Researcher: What surface of the target does the binder cover?

Modeller: The target is a TrkA C-terminal domain-containing protein from Actinomycetes. The binder, a nanobody, covers a face built mostly from strands, with loops at its rim. Greasy and aromatic side chains share that face with several acids and a lysine. Structures and binding effects alike are computed, from a structure prediction model's own scoring of the interface, and none is measured.

Researcher: These are the two starting chains, each numbered sequentially from its first residue.

Target sequence: MGERVAHRVTGRMLDFIEFEDDYAMVKTRAPAEAVGMPLDQSRLRSKYGVTVVGVKRPGEGFSYATADTVINRGDVVILAGRTSEVERVADLT

Starting nanobody: QVQLQESGGGLVQPGGSLRLSCAASGFVFSILLQRWYRQAPGEEREFVAFILVAVRGTNYADSVKGRFTISRDNGKNTLYLQMNSLKPEDTAVYFCVATDFSLRASWGQGTQVTVSS

Co-folded model of the target and the binder:
């Protein structure tokens, strides 16, 4: 049912879906701003209203992100939030 | 793959309440987002509410704000919709939807809610 838009080839966004009320989820490479710290210490939510909901280490499958999750360089994340903010964060790395 | 089974629909008088349930089975630990949609006869499906599983963020269609509450029991992998102050215009088949890490959606078969005096 939901609309799906994929932005492969660019290398920033790996997959994208927009759902009701201008909300989106995107698979993207880990944003540099969030790397190396627990997610509860990152400013993604307070600054952009964007939440990391999933994390994939190289060579592993996706799992849920928690407040204690540390994002590493090379990880793929799933971000959720308003479409414009999700796109903006995905473009920052 | 995730399988979804809705229940709790029925006939209710205006002003009444119902609680819908949606039991998820299969690869339930991959669910990121769950939603409720509804469809009245001759109408297109209409968004009702969503919940983000990990952070419990919620949102509602304007037509149901203040009357409906979406929630999820993560231990039971069961999504709920508490519907209060029901109106005839809430009459519809209600569908549970789950979106997983692949960003693909799975749909339940729906449960009928009829609000009539």
């Amino acid at each position: 049912m939901g609309e799906r838009v994929a932005h492969r080839v660019t290398g920033r966004m790996l997959d994208f879906i927009e759902f009701e009320d201008d909300y989106a989820m995107v698979k993207t490479r880990a944003p540099a701003e969030a790397v190396g710290m627990p997610l509860d210490q990152s400013r993604l939510r307070s600054k952009y209203g964007v939440t990391v909901v999933g994390v994939k280490r190289p060579g592993e499958g996706f799992s849920y992100a928690t407040a204690d999750t540390v994002i590493n360089r090379g990880d793929v994340v799933i971000l959720a939030g308003r479409t414009s903010e999700v796109e903006r964060v995905a473009d920052l790395t | 793959q995730v399988q979804l089974q809705e229940s709790g629909g029925g006939l209710v008088q205006p002003g009444g309440s119902l609680r819908l349930s949606c039991a998820a089975s299969g690869f339930v630990f991959s669910i990121l987002l769950q939603r409720w949609y509804r469809q009245a006869p001759g109408e297109e499906r209409e968004f009702v509410a969503f919940i983000l599983v990990a952070v419990r963020g919620t949102n509602y269609a304007d037509s149901v704000k203040g009357r409906f509450t979406i929630s999820r029991d993560n231990g039971k992998n069961t999504l709920y919709l508490q519907m209060n102050s029901l109106k005839p215009e809430d009459t519809a088949v209600y569908f549970c939807v789950a979106t997983d890490f692949s960003l693909r959606a799975s749909w339940g078969q729906g449960t009928q809610v009829t609000v009539s005096s």

Modeller: In the starting model, the binder's CDR3 residue L103 lies against target D15, F16, I17, M25 and K27. L32 in CDR1 meets target M25, V53, Y64 and I78. In CDR2, F50 touches target F19 and Y23, close to the acids E20 and D21.

Researcher: Round one is L103T, in CDR3. Is complex formation with the target favoured or disfavoured by this mutation?

Modeller: Strongly disfavoured, by prediction. L103 touches five target residues, while T103 keeps only I17. Nearby, F101 also loses its backbone hydrogen bond to target K27. A likely reason is that threonine is too small and too polar to replace leucine on this greasy patch. L103 stays.

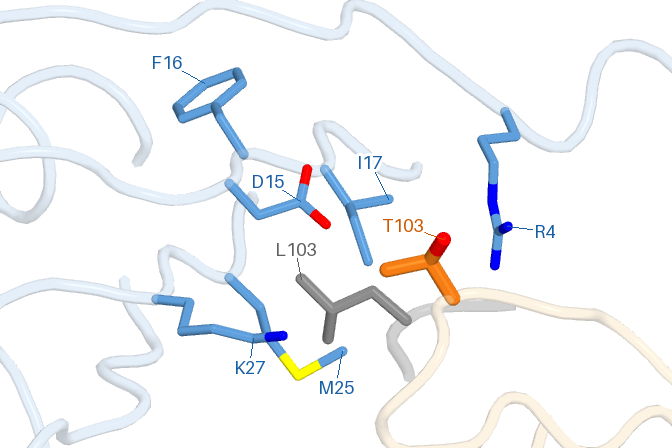
L103T, with the old side chain in gray, the new one in orange and target residues including F16, I17 and M25 in blue. In every panel, a dashed line is a polar contact in that particular model; a bond that most other predictions lack is treated as absent in the text.

Researcher: Next is R35L, in CDR1. May I ask whether this variant should bind the target worse than the working design?

Modeller: Yes, worse is the prediction. R35 only grazes target F19, and L35 rests against it more fully, so contact at the site itself improves. Elsewhere, F50 loses F19 and F47 trades target E20 for D21. The loss may reflect the missing positive charge, since this edge of the target is acidic. R35 stays.

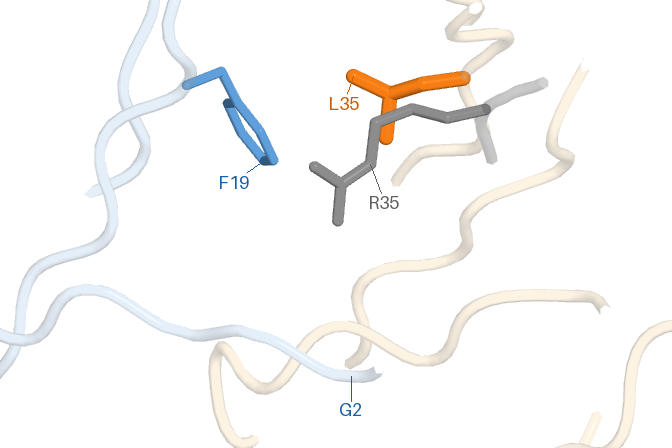
R35L beside target residues G2 and F19.

Researcher: F101L, back in CDR3: gain, loss or neutral with respect to binding?

Modeller: Neutral, as modelled. F101 gives a backbone hydrogen bond to target K27 and lies against F62, S63 and Y64. L101 keeps that bond and touches K27, F62 and I78 instead. One greasy side chain replaces another, which probably explains the small effect. The working design keeps F101.

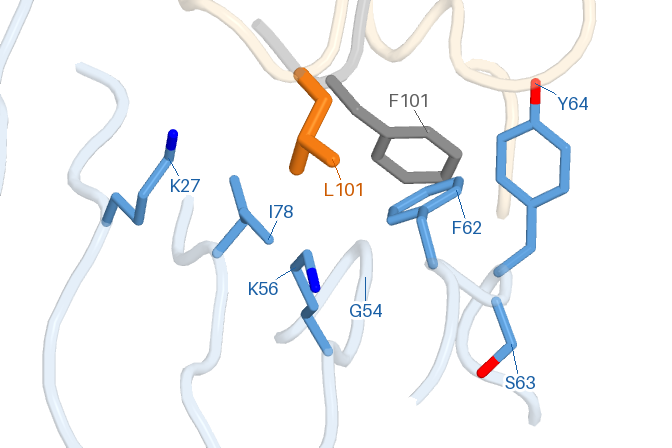
F101L near target residues K27, F62, Y64 and I78.

Researcher: And F101N at the same position? Is the binding to the target going down after this mutation?

Modeller: No, it is expected to stay level. N101 retains the backbone hydrogen bond to target K27 but, of the three side-chain neighbours, only F62. That bond doesn't depend on the side chain's chemistry, which may be why both replacements are tolerated. F101 remains.

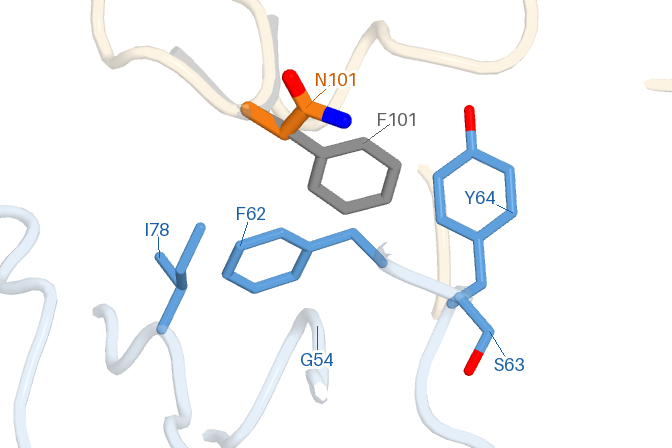
F101N near target residues F62, S63, Y64 and I78.

Researcher: F50D puts an acid into CDR2. Is this variant going to bind the target worse?

Modeller: No, about equally, according to the model. F50 sits against target F19 and Y23. D50 gives up both and brings its negative charge close to target D21, which should repel it. In the same model, binder R35 forms a salt bridge with D21, and that may offset the cost. F50 is kept.

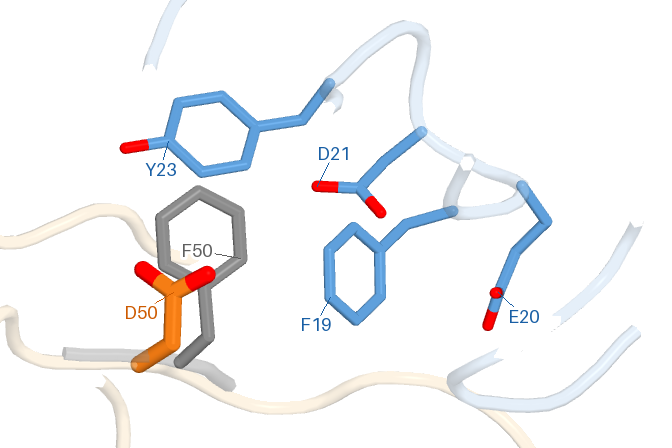
F50D near target residues F19, E20, D21 and Y23.

Researcher: L103F returns to the CDR3 position from round one. Is complex formation favoured or disfavoured?

Modeller: Favoured, the model predicts. F103 holds all five of L103's target neighbours, D15, F16, I17, M25 and K27, and adds V26 and I78. The larger aromatic ring probably covers more of the greasy surface. In CDR2, A54 also picks up target V53 and Y64. L103F is carried forward, so the working design now has F103.

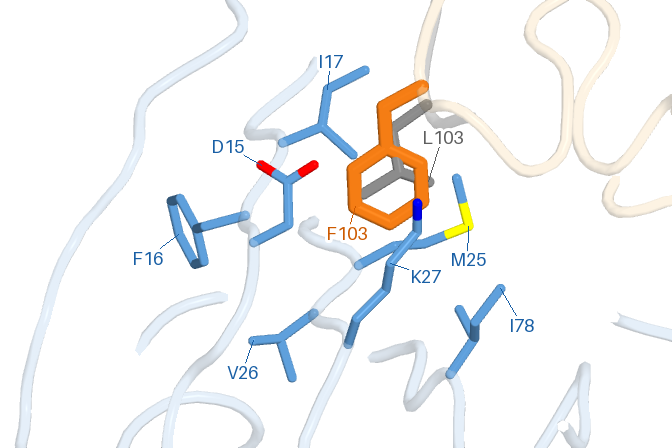
L103F among target residues F16, I17, M25, V26 and I78.

Researcher: On that design, I31F in CDR1. We're deciding which designs to keep, so should this one bind worse?

Modeller: No, about the same as the working design, by prediction. I31 contributes a backbone hydrogen bond to target Y64, and F31 makes the same one. With no side-chain contact listed before or after, the swap plausibly has little to change. A54's contact with Y64 does drop out. I31 stays.

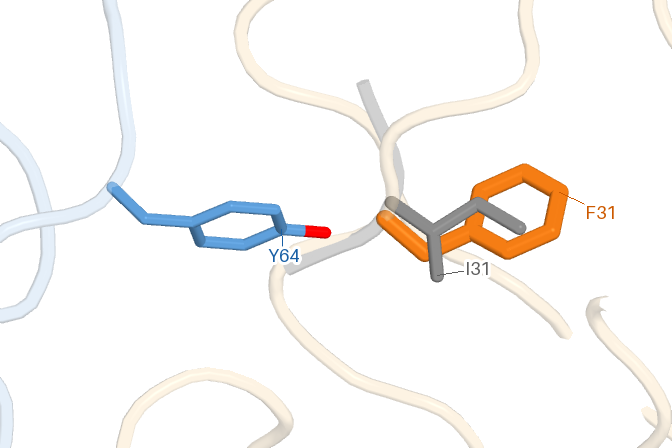
I31F beside target residue Y64.

Researcher: F103Y adds only a hydroxyl to the new phenylalanine. Gain, loss or neutral?

Modeller: Loss, and a large one, as predicted. F103 touches seven target residues, from D15 and F16 through to I78. With Y103 the model can't settle on a trustworthy arrangement of the two proteins, so there are no new contacts to read. The added polar group may be poorly suited to this mostly greasy patch, though that can't be checked here. F103 stays.

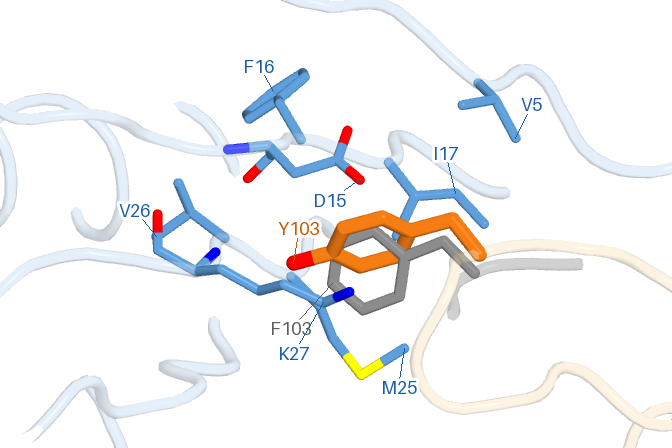
F103Y, laid onto the earlier design's pose, near target residues F16, I17, M25 and K27.

Researcher: F103G removes that side chain altogether. Does binding go down?

Modeller: Yes, it is predicted to fall a long way. G103 has only a faint touch on target I17 in place of F103's seven neighbours, and A54 loses target V53 as well. Glycine has no side chain to cover the patch, which likely accounts for the drop. F103 is retained.

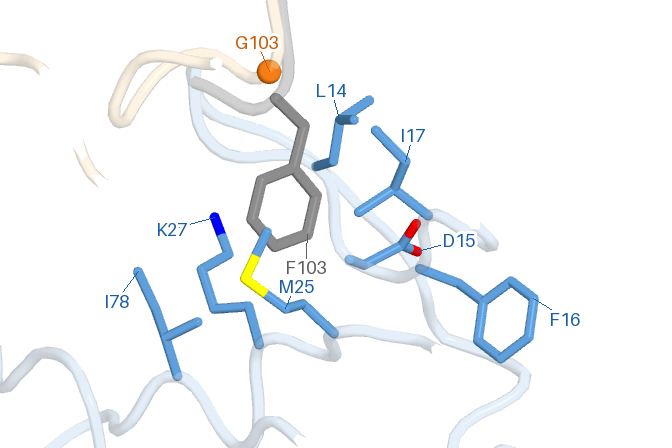
F103G near target residues F16, I17, M25 and I78.

Researcher: The neighbouring CDR3 residue, then: R104S. Is it going to bind the target worse?

Modeller: No, about equally, in the model's view. Neither R104 nor S104 has a steady contact with the target. A residue that doesn't engage the surface can probably lose its charge and length at little cost. R104 stays in the working design.

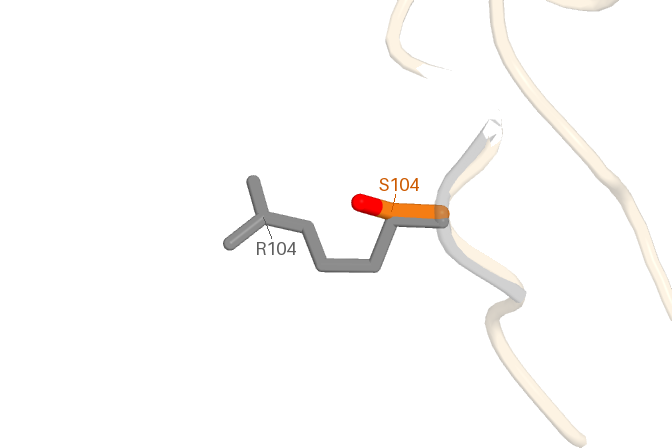
R104S, with no target residue close enough to be drawn.

Researcher: V55I lengthens a CDR2 side chain slightly. Is complex formation favoured or disfavoured?

Modeller: Neither; formation is predicted to be unaffected. V55 rests against target T51 and V53, while I55 keeps T51 alone. The two side chains are alike in character and close in size, which fits a flat result. V55 stays.

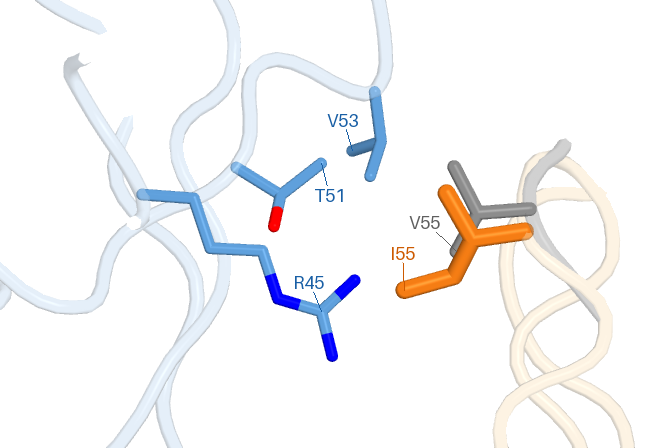
V55I near target residues R45, T51 and V53.

Researcher: R35Y revisits the CDR1 arginine. Should this variant bind worse than the working design?

Modeller: Yes, worse, on the model's reckoning. In the working design R35 forms salt bridges with target E3 and E20. Y35 lies against target G2 and F19 instead, with no salt bridge. As with R35L, new contact with F19 comes with a loss, so the missing positive charge is the likelier cause. R35 stays.

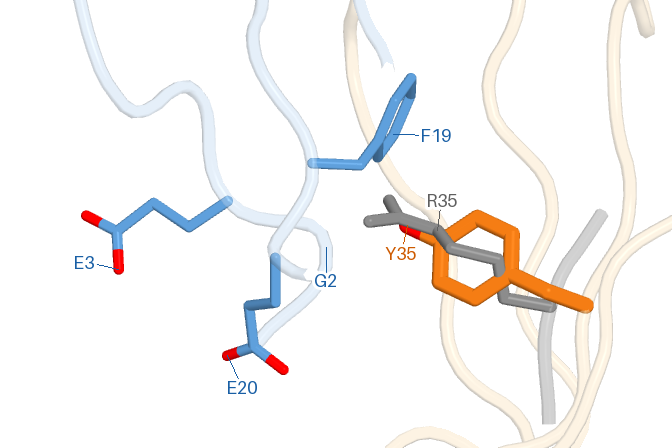
R35Y near target residues G2, E3, F19 and E20.

Researcher: F29M, also in CDR1: gain, loss or neutral?

Modeller: Neutral, by prediction. F29 has only a light touch on target Y64. M29 rests against Y64 and adds a backbone hydrogen bond to it, but A54 loses its own contact with the same tyrosine. Those changes may roughly cancel. F29 is kept.

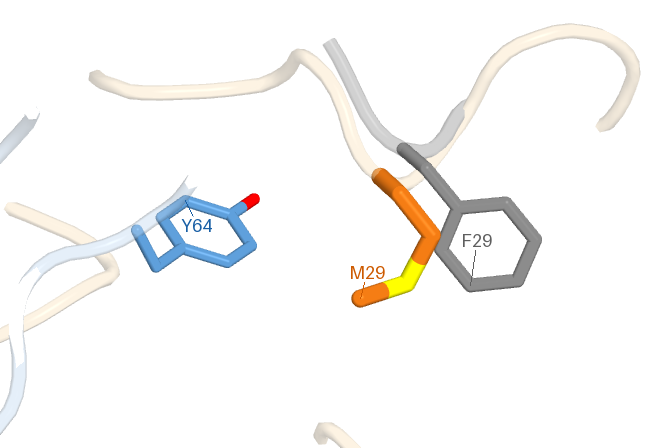
F29M beside target residue Y64.

Researcher: L32Y, in the middle of CDR1's contact with the target. After this mutation, does binding go down?

Modeller: Yes, it is predicted to go down sharply. Yet Y32 keeps L32's target neighbours M25, V53 and I78, and gains Y64. A54 loses target V53, but binder L52 gains it. The contacts don't explain a fall this large; the hydroxyl's polarity among greasy neighbours is only a possible factor. L32 stays.

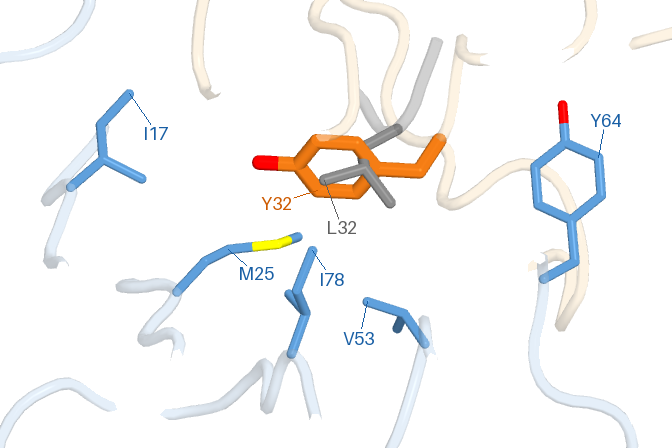
L32Y among target residues M25, V53, Y64 and I78.

Researcher: N59K brings a positive charge to the end of CDR2. Is it going to bind worse?

Modeller: No, about equally, as computed. N59 touches target Y23, and K59 does too. The lysine also comes near target R82, a like charge that should be mildly unfavourable, but no penalty shows in the result. N59 stays.

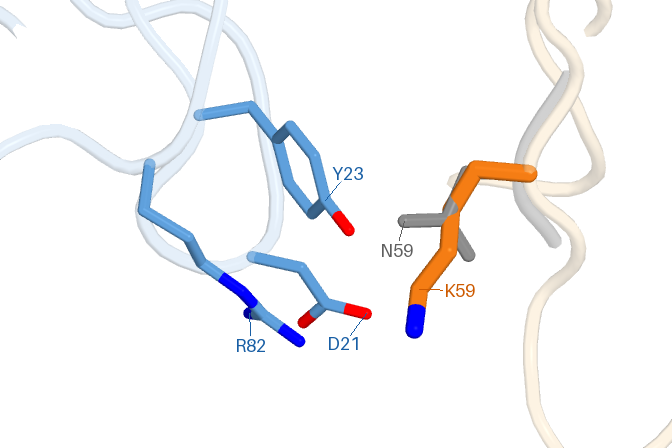
N59K near target residues D21, Y23 and R82.

Researcher: And N59Y there? Is complex formation favoured or disfavoured?

Modeller: Neither, the model suggests. Y59 keeps the contact with target Y23 and adds a hydrogen bond to it, with no predicted benefit. Together with N59K, this suggests that the position has little influence on binding. N59 remains.

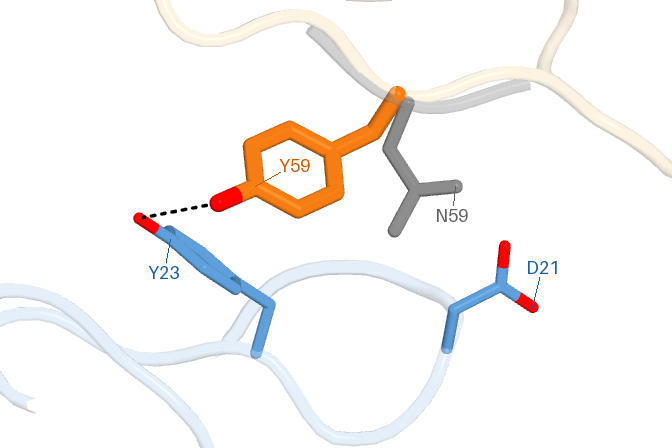
N59Y near target residues D21 and Y23.

Researcher: A54V, in CDR2. Should this variant bind worse than the working design?

Modeller: No, it should bind better, by prediction. V54 meets the same two target residues as A54, V53 and Y64. Being larger and still greasy, it probably fills that contact more fully. Around it, F29 and L32 gain target Y64 and L52 gains F19, while the binder's own V53 loses Y64. A54V is carried forward.

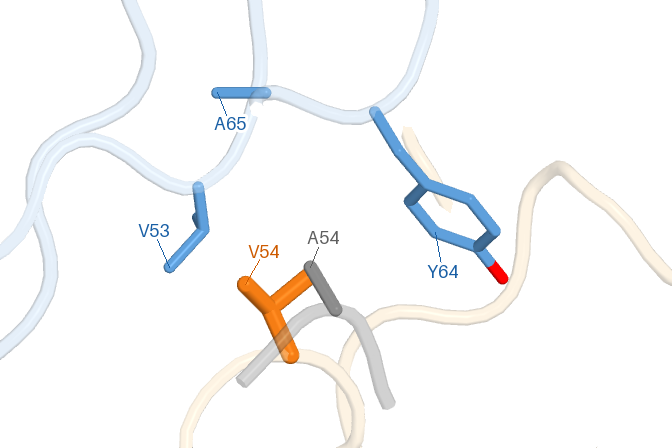
A54V near target residues V53, Y64 and A65.

Researcher: Which design is the overall best?

Modeller: The one carrying L103F + A54V, predicted to bind far better than the starting nanobody.

Final nanobody: QVQLQESGGGLVQPGGSLRLSCAASGFVFSILLQRWYRQAPGEEREFVAFILVVVRGTNYADSVKGRFTISRDNGKNTLYLQMNSLKPEDTAVYFCVATDFSFRASWGQGTQVTVSS

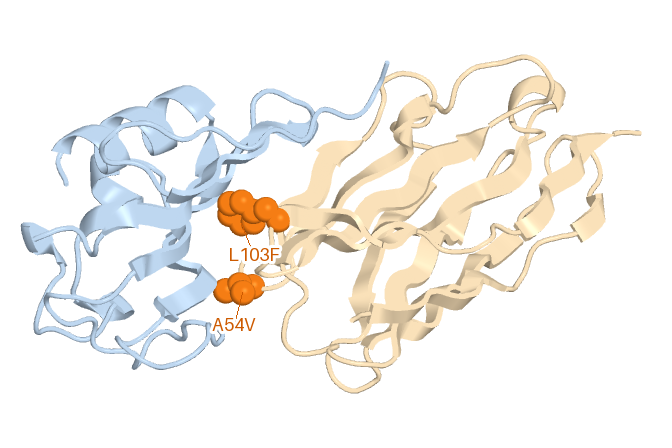
The whole final complex, with the target in pale blue, the binder in pale orange, and the changed side chains at 54 and 103 as orange spheres.

Researcher: So what does this target want from a binder?

Modeller: At binder position 103, the predictions favour a large, wholly greasy side chain against target F16, I17, M25 and I78. Phenylalanine does better than leucine, while threonine, tyrosine and glycine all cost a great deal.

At position 35 they favour arginine, which faces target E3 and E20 in the final model. Leucine and tyrosine both do worse there, even though each touches F19.

At position 32 leucine is preferred to tyrosine, for reasons the contacts leave open. At 54, valine improves on alanine beside target V53 and Y64.

Other positions look forgiving. F101 tolerates leucine or asparagine, with its backbone bond to target K27 intact each time. F50 tolerates even aspartate, though both positions were tried only before L103F came in. Single swaps at 29, 31, 55 and 59 also leave the prediction level, as does one at 104, which doesn't touch the target.

The things to avoid, then, are polar or undersized side chains at 103 and the loss of the positive charge at 35. An added contact isn't proof of a gain either: L32Y, R35L and N59Y all add one without any predicted improvement.